The binder covers a small patch on a bacterial excinuclease ABC C subunit domain protein: two helical stretches and the short loop between them. The patch mixes positively charged side chains with aromatic and small residues. The binder is a nanobody (VHH) of 119 residues, numbered sequentially along the chain rather than by an antibody scheme.

Target: MGSGPPATLCVALRAGIMVNMYFFTYVLKSKVDHKLYVGWTIDLKKRLDQHNKGLVESTKSRKPFKLVYFEGCLSKEKAIRREKQLKTGFGRAYLKRRI

Starting design: QVKLQESGGGLVQPGGSLRLSCASSVPLSSIIAMGWYRQAPGKQRELVAGINNDGSTLYADSVKGRFTISRDDAKNTVFLQMNSLTTEDTAVYYCNAEIYRGGKLYEYWGQGTQVTVSS

Predicted starting complex, target first:
């Protein structure tokens, strides 16, 4: 199950209450090269842990990381689109004002 | 190959206006983000204005309220309307486009157009 909501939200789902599942676009800063990495996930805590354990091939050589920004939304498609946008020069300028 | 062609630069007096155009050889719908950068003599190239594929815009603080970026998808063209120009706006202005192809982000630049603001 690709839900990454807070523990409180997960408890509400167990009680049979339908709540929204969040999709996250996130930004990490490498403590090694001080450059950004942008990704998306449904479980932010788990994904950050994977990056810092060297389990993500694209970032393995750049660990450890600090989470410096994230956005949540209710659409997987929009989280993926946002990830692509944040990797552009437009995205870097946007992030400069938020990080 | 993606080609970007700028036009509309020139010489203008302080307080004047110019409109830059950037024609793209590919549909704008295929481009994640487009923008205008500028480089003044002795300075690094800086983002002036950007527009992404959902229509969201972003401006450098130095031009906010004076410059407007827009796009015309039918003409495959992005515009920069520059009002209330000052000598600090003198630079070569470059059009930029960023496109995903095969999972990789590629960046394309125009040749640049000179904007000179002179009293």
């Amino acid at each position: 199950m690709g839900s990454g909501p807070p523990a409180t939200l997960c408890v509400a789902l167990r009680a049979g209450i339908m709540v929204n599942m969040y999709f996250f676009t996130y930004v990490l800063k490498s403590k090694v090269d001080h450059k950004l990495y942008v990704g998306w996930t449904i479980d932010l805590k788990k994904r950050l842990d994977q990056h810092n354990k060297g389990l993500v091939e694209s970032t393995k050589s750049r660990k450890p990381f600090k989470l410096v920004y994230f956005e949540g939304c209710l659409s997987k498609e929009k989280a993926i689109r946002r990830e692509k946008q944040l990797k552009t020069g437009f995205g870097r300028a946007y992030l400069k004002r938020r990080i | 190959q993606v080609k970007l062609q700028e036009s509309g630069g020139g010489l203008v007096q302080p307080g004047g206006s110019l409109r830059l155009s950037c024609a793209s050889s590919v549909p704008l719908s295929s481009i994640i983000a487009m923008g205008w950068y500028r480089q003044a003599p002795g300075k690094q190239r800086e983002l002036v204005a950007g527009i992404n594929n959902d229509g969201s815009t972003l401006y450098a603080d130095s031009v906010k309220g004076r410059f407007t970026i827009s796009r015309d998808d039918a003409k495959n063209t992005v515009f920069l309307q520059m009002n209330s120009l000052t000598t600090e706006d003198t630079a070569v202005y470059y059009c930029n486009a960023e496109i995903y192809r095969g999972g990789k982000l590629y960046e394309y630049w125009g040749q640049g157009t000179q904007v000179t603001v002179s009293s």

On the target, R81, K84, Q85 and K87 lead into the loop residue T88, followed by G89, F90, A93, Y94 and R97. All structures here are computed, and every statement about binding is a prediction from a modelled interface, not a measurement. Each variant makes one swap in the best design so far and is compared with it.

## Variant 1: A33L

The binder's A33, in CDR1, rests against the target's T88, and the swap lengthens it to leucine. The variant is predicted to bind far worse, and A33 stays. No reliable complex emerges, so there are no new contacts to read. Probably the space beside T88 holds a methyl group and little more.

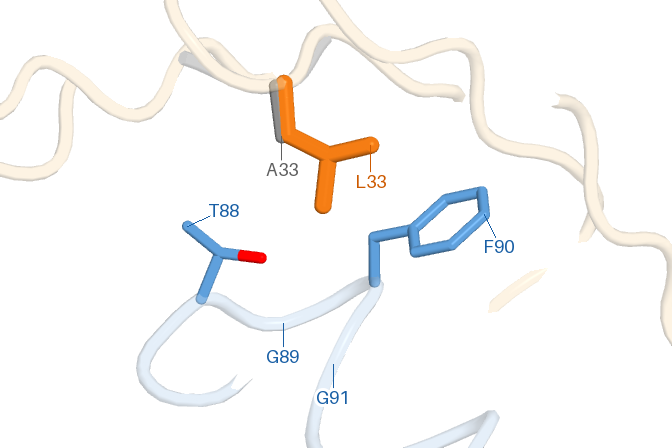
A33L is overlaid on the earlier design's pose near target T88, G89, F90 and G91, with the old side chain gray, the new one orange and target residues blue. Dashes in these pictures mark polar contacts in a single prediction; only those that persist from model to model count as bonds in the text.

## Variant 2: Y100R

In CDR3, Y100 lies against the target's K84 and is exchanged for arginine. The modelled interface deteriorates sharply, so tyrosine is kept. The binder finds no convincing placement, plausibly because the swap removes a ring and brings positive charge close to the target's K84 and K87.

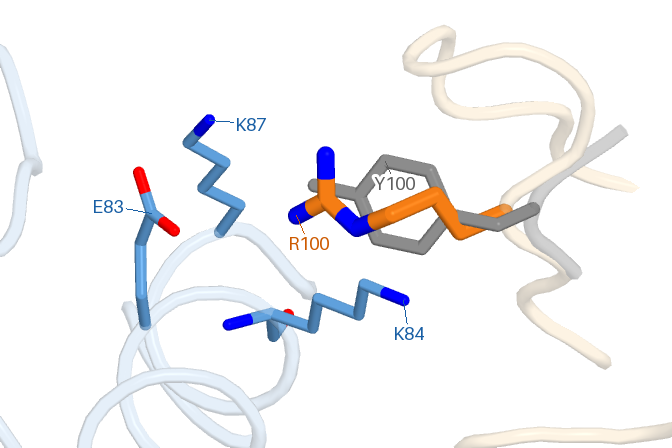
Y100R is overlaid on the earlier design's pose beside target E83, K84 and K87.

## Variant 3: N53D

N53, in CDR2, hydrogen-bonds to the target's Q85. Aspartate has nearly the same shape but carries a negative charge. The predicted effect is positive, and this becomes the best design so far. D53 keeps the bond to Q85 and adds packing and a salt bridge with the target's R81, while the binder's Y37 and L47 come to touch F90. The likely benefit is charge pairing at little cost in fit.

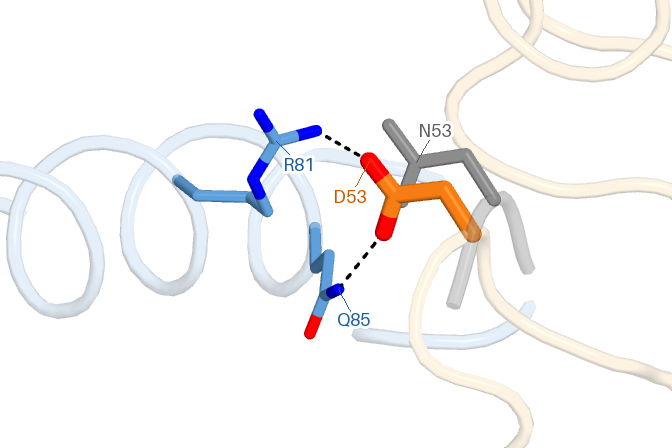
N53D is shown with target R81 and Q85.

## Variant 4: Y59V

Y59, in CDR2, makes a backbone hydrogen bond to the target's R97 and is swapped for valine. Predicted binding is about the same, and the swap is not adopted. V59 makes the same bond, which needs no particular side chain and probably explains the tolerance. Meanwhile the target's F90 trades contact with the binder's Y37 and L47 for contact with N52.

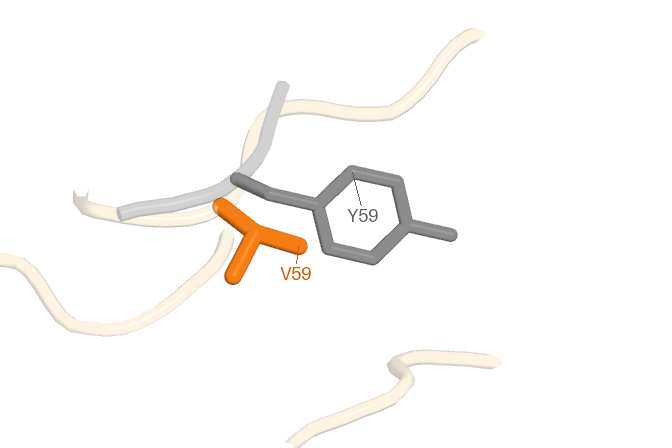
Y59V is shown with no target residue close enough to draw.

## Variant 5: G35M

G35, in CDR1, only grazes the target's F90. Methionine gives it a long, flexible, nonpolar side chain. The modelled interaction gets stronger, and M35 is carried forward with D53. It lies against F90, as does the binder's N52, although Y37 and L47 leave that ring and L58 loses a contact with the target's R97. Methionine seems to fill a gap beside the aromatic ring that glycine leaves open.

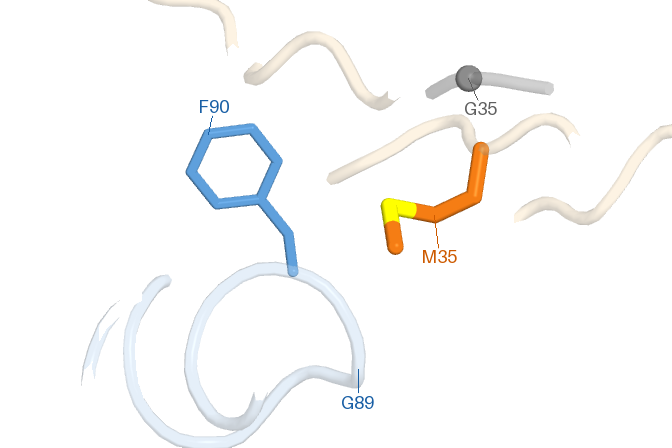
G35M is shown with target G89 and F90.

## Variant 6: N52R

The CDR2 residue N52 sits against the target's Q85 and F90, and here it becomes arginine. The swap is expected to reduce affinity greatly and is dropped. The model yields no trustworthy arrangement. Arginine is probably too long for this spot, and its charge is a poor match for a phenyl ring on an already basic surface.

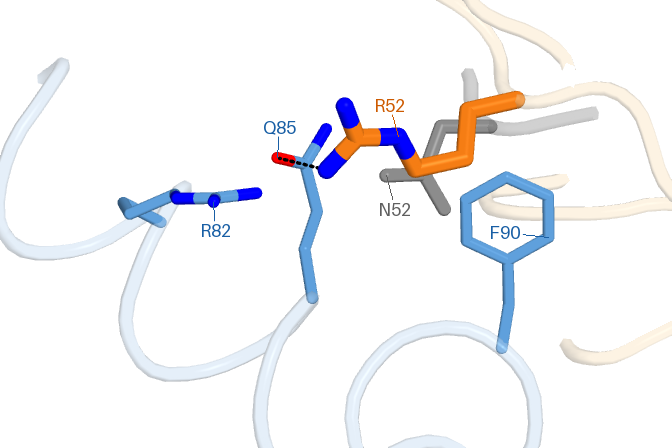
N52R is shown with target R82, Q85 and F90.

## Variant 7: G50E

G50, also in CDR2, is in marginal contact with the target's F90 and is replaced by glutamate. The predicted effect is strongly negative, and glycine remains. Without a dependable pose we can only infer the cause: there may be no room for a side chain, and burying a carboxylate against F90 would add a further cost.

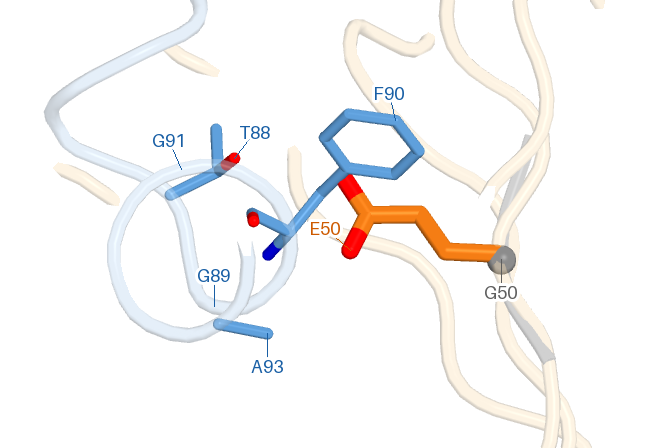
G50E is overlaid on the earlier design's pose near target T88, G89, F90, G91 and A93.

## Variant 8: Y100Q

In the best design so far, Y100 both lies along the target's K84 and hydrogen-bonds to its backbone. With glutamine in its place, the variant is predicted to bind worse and is set aside. Q100 still touches K84, but the hydrogen bond is gone. A polar group alone seems insufficient, perhaps because tyrosine's rigid ring is what delivers its hydroxyl to the backbone.

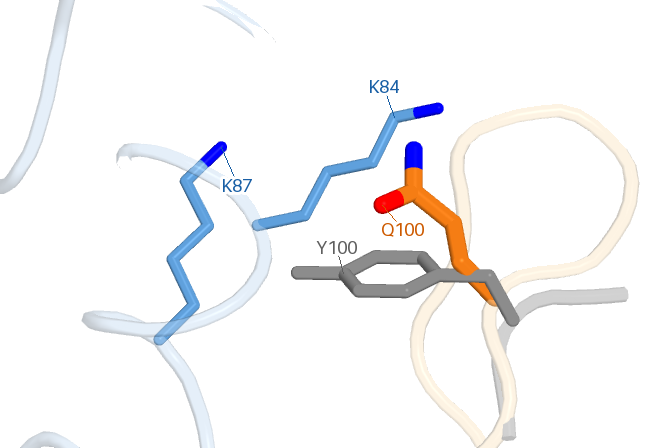
Y100Q is shown with target K84 and K87.

## Variant 9: L58M

L58, in CDR2, nestles against the target's F90, A93 and Y94. The swap offers methionine, similar in size but unbranched. The modelled interaction gets weaker, so leucine stays. M58 reaches F90 and A93 but not Y94, and the binder's Y100 loses its bond to the K84 backbone. Leucine's branched end probably fits this nonpolar cluster more completely.

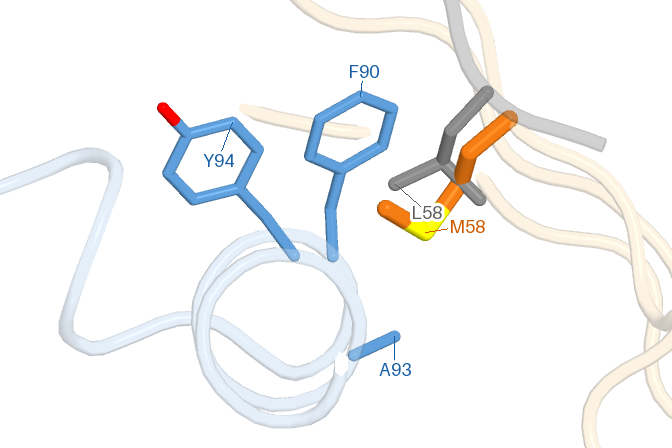
L58M is shown with target F90, A93 and Y94.

## Variant 10: L105Y

L105, in CDR3, touches the target's T88 and is enlarged to tyrosine. The modelled interface deteriorates, and the swap is not kept. Y105 lies against the target's K84 and K87 instead of T88, and the hydrogen bond from Y100 to K84 disappears. The new ring may disturb its CDR3 neighbour, costing more than its own contacts supply.

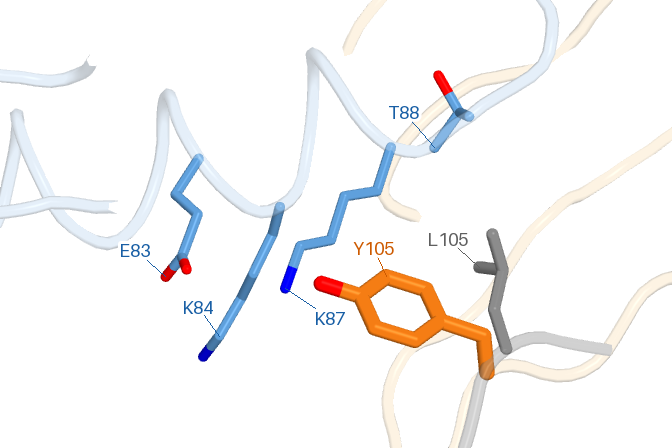
L105Y is shown with target E83, K84, K87 and T88.

## Variant 11: Y100L

Y100, with its packing and hydrogen bond at the target's K84, now gives way to leucine. This is expected to reduce affinity, and tyrosine is retained. L100 keeps contact with K84 but cannot hydrogen-bond through its side chain. Taken with glutamine and arginine, this suggests that the position benefits from an uncharged ring and a hydroxyl together.

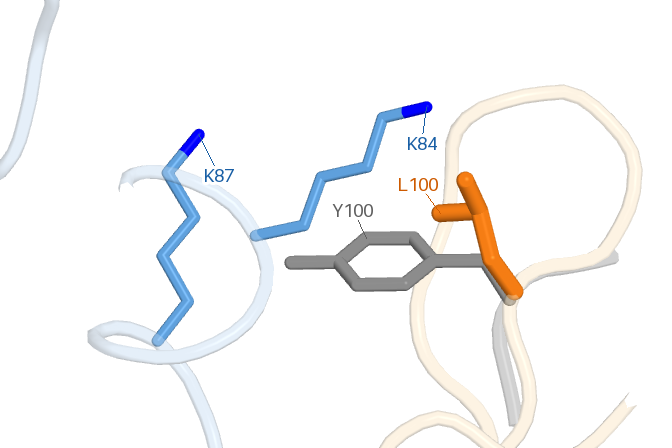
Y100L is shown with target K84 and K87.

## Variant 12: A33F

The small A33, against the target's T88, is swapped for phenylalanine. Predicted binding is far worse, leaving alanine in place. As with leucine, the model cannot settle on a credible complex. Both replacements are nonpolar, so size is the likely obstacle.

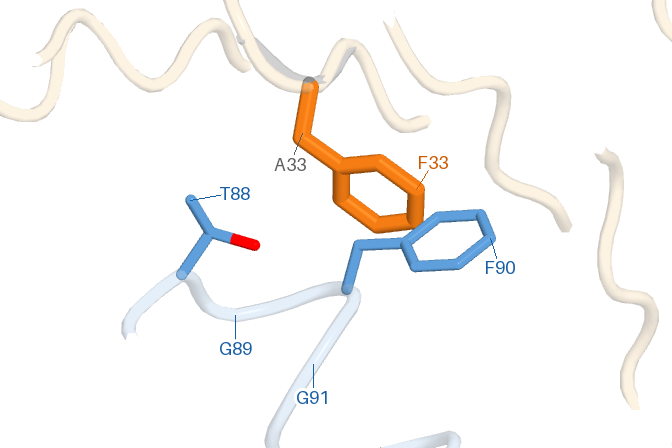
A33F is overlaid on the earlier design's pose near target T88, G89, F90 and G91.

## Variant 13: G50S

G50, which just brushes the target's F90, receives serine's small polar side chain. The modelled interaction gets much weaker, with no reliable pose, and the swap is discarded. Serine is neutral, so charge cannot be the whole explanation for the glutamate result. The position may lack room for any side chain or need glycine's backbone freedom.

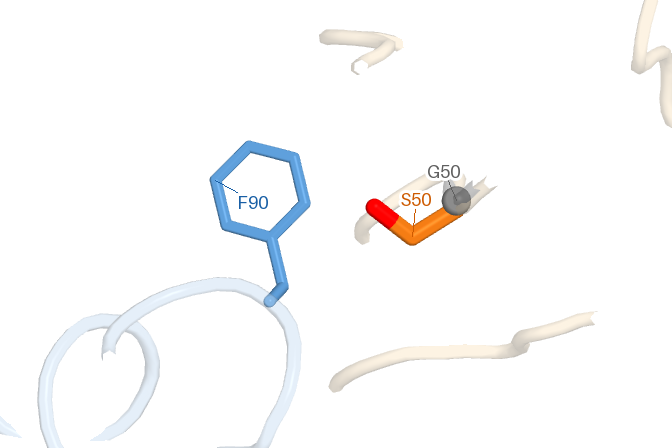
G50S is shown with target F90.

## Variant 14: S56V

S56, in CDR2, makes only slight contact with the target's F90 and becomes valine. The predicted effect is essentially neutral, so serine stays. V56 presses against F90 and the binder's D54 gains a salt bridge with R81, but A33 loses contact with T88 and N52 with Q85. The gains and losses appear to cancel, a reminder to judge the whole interface.

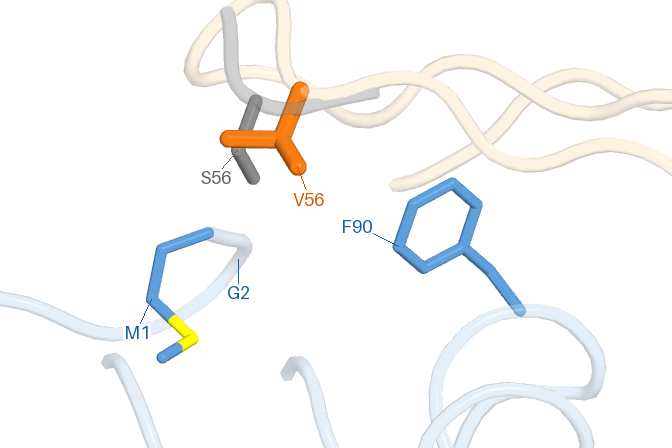
S56V is shown with target M1, G2 and F90.

## Variant 15: L58R

L58, in contact with the target's F90, A93 and Y94, is changed to arginine. The variant is predicted to bind much worse and is not taken forward. No convincing complex forms in the model. Arginine presumably loses leucine's close fit, as methionine does, and also puts positive charge on a nonpolar patch near the target's R97.

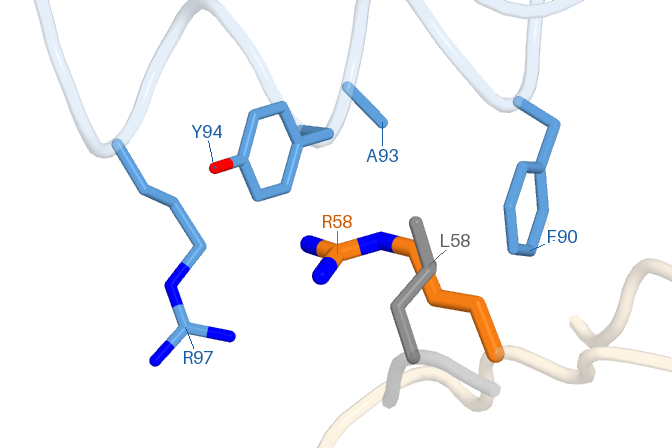
L58R is shown with target F90, A93, Y94 and R97.

## Variant 16: N52V

N52, against the target's Q85 and F90, is exchanged for the compact, nonpolar valine. The modelled interface improves, making this the best design so far. V52 touches the same two residues, and the binder's D53 regains packing against R81. The contacts change little, so they do not fully explain the gain. A short hydrocarbon probably suits F90 better than an amide or a long, charged arginine.

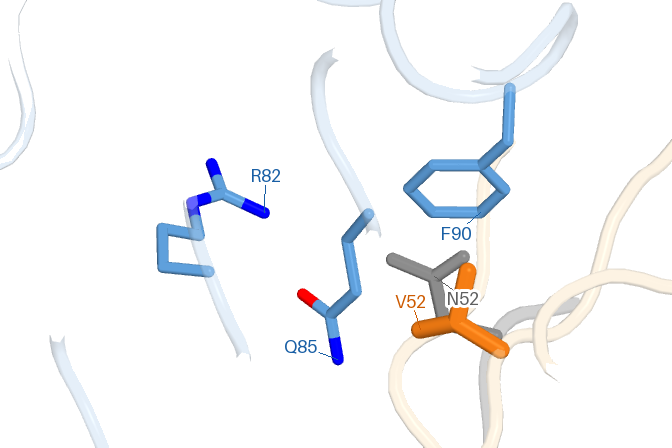
N52V is shown with target R82, Q85 and F90.

## Variant 17: M35W

M35 now lies against the target's G89 and F90, and the swap introduces tryptophan. The predicted effect is large and negative, so methionine stays. The model gives no dependable pose. A space that accepts a flexible chain is probably too narrow for a rigid double ring.

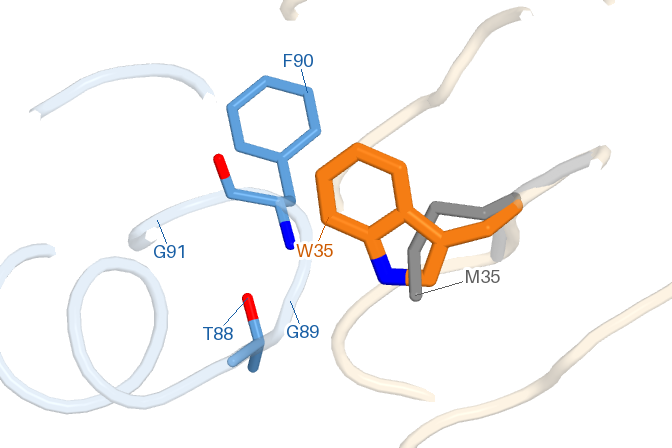
M35W is overlaid on the earlier design's pose near target T88, G89, F90 and G91.

## What the predictions favor

The best design overall is variant 16, which combines N53D, G35M and N52V. It is predicted to bind far better than the starting design, with moderate confidence in the modelled interface.

Final design: QVKLQESGGGLVQPGGSLRLSCASSVPLSSIIAMMWYRQAPGKQRELVAGIVDDGSTLYADSVKGRFTISRDDAKNTVFLQMNSLTTEDTAVYYCNAEIYRGGKLYEYWGQGTQVTVSS

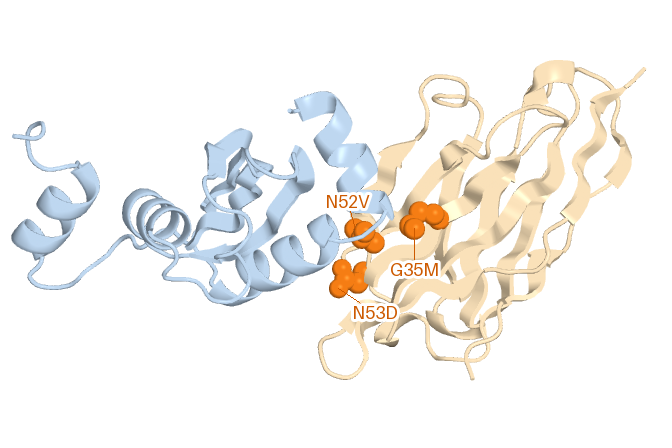
The whole final complex is shown with the target pale blue, the binder pale orange and the side chains that differ from the start as orange spheres.

Around the target's F90, the predictions favor nonpolar side chains of carefully matched size: flexible methionine at binder position 35, compact valine at 52 and branched leucine at 58, which also reaches A93 and Y94. They favor keeping A33 small against T88 and leaving position 50 as glycine.

Along the helix before the loop, they favor aspartate at 53, beside the target's R81 and hydrogen-bonded to Q85, though its salt bridge is not seen in the final model. They also favor tyrosine at 100, bonded to the K84 backbone, and leucine at 105 against T88. The binder's I32, D54, E98 and D61 contact the K84–T88 stretch, Q85, the T88–G89 turn and R97 respectively, and its K64 sits near the like-charged R97, but none of these is tested. Positions 56 and 59 tolerate valine without predicted gain.

The swaps to avoid, on these predictions, are arginine at 52, 58 or 100, added bulk at 33, 50 or 105, tryptophan at 35, and replacements that give up the fit of L58 or the hydrogen bond of Y100.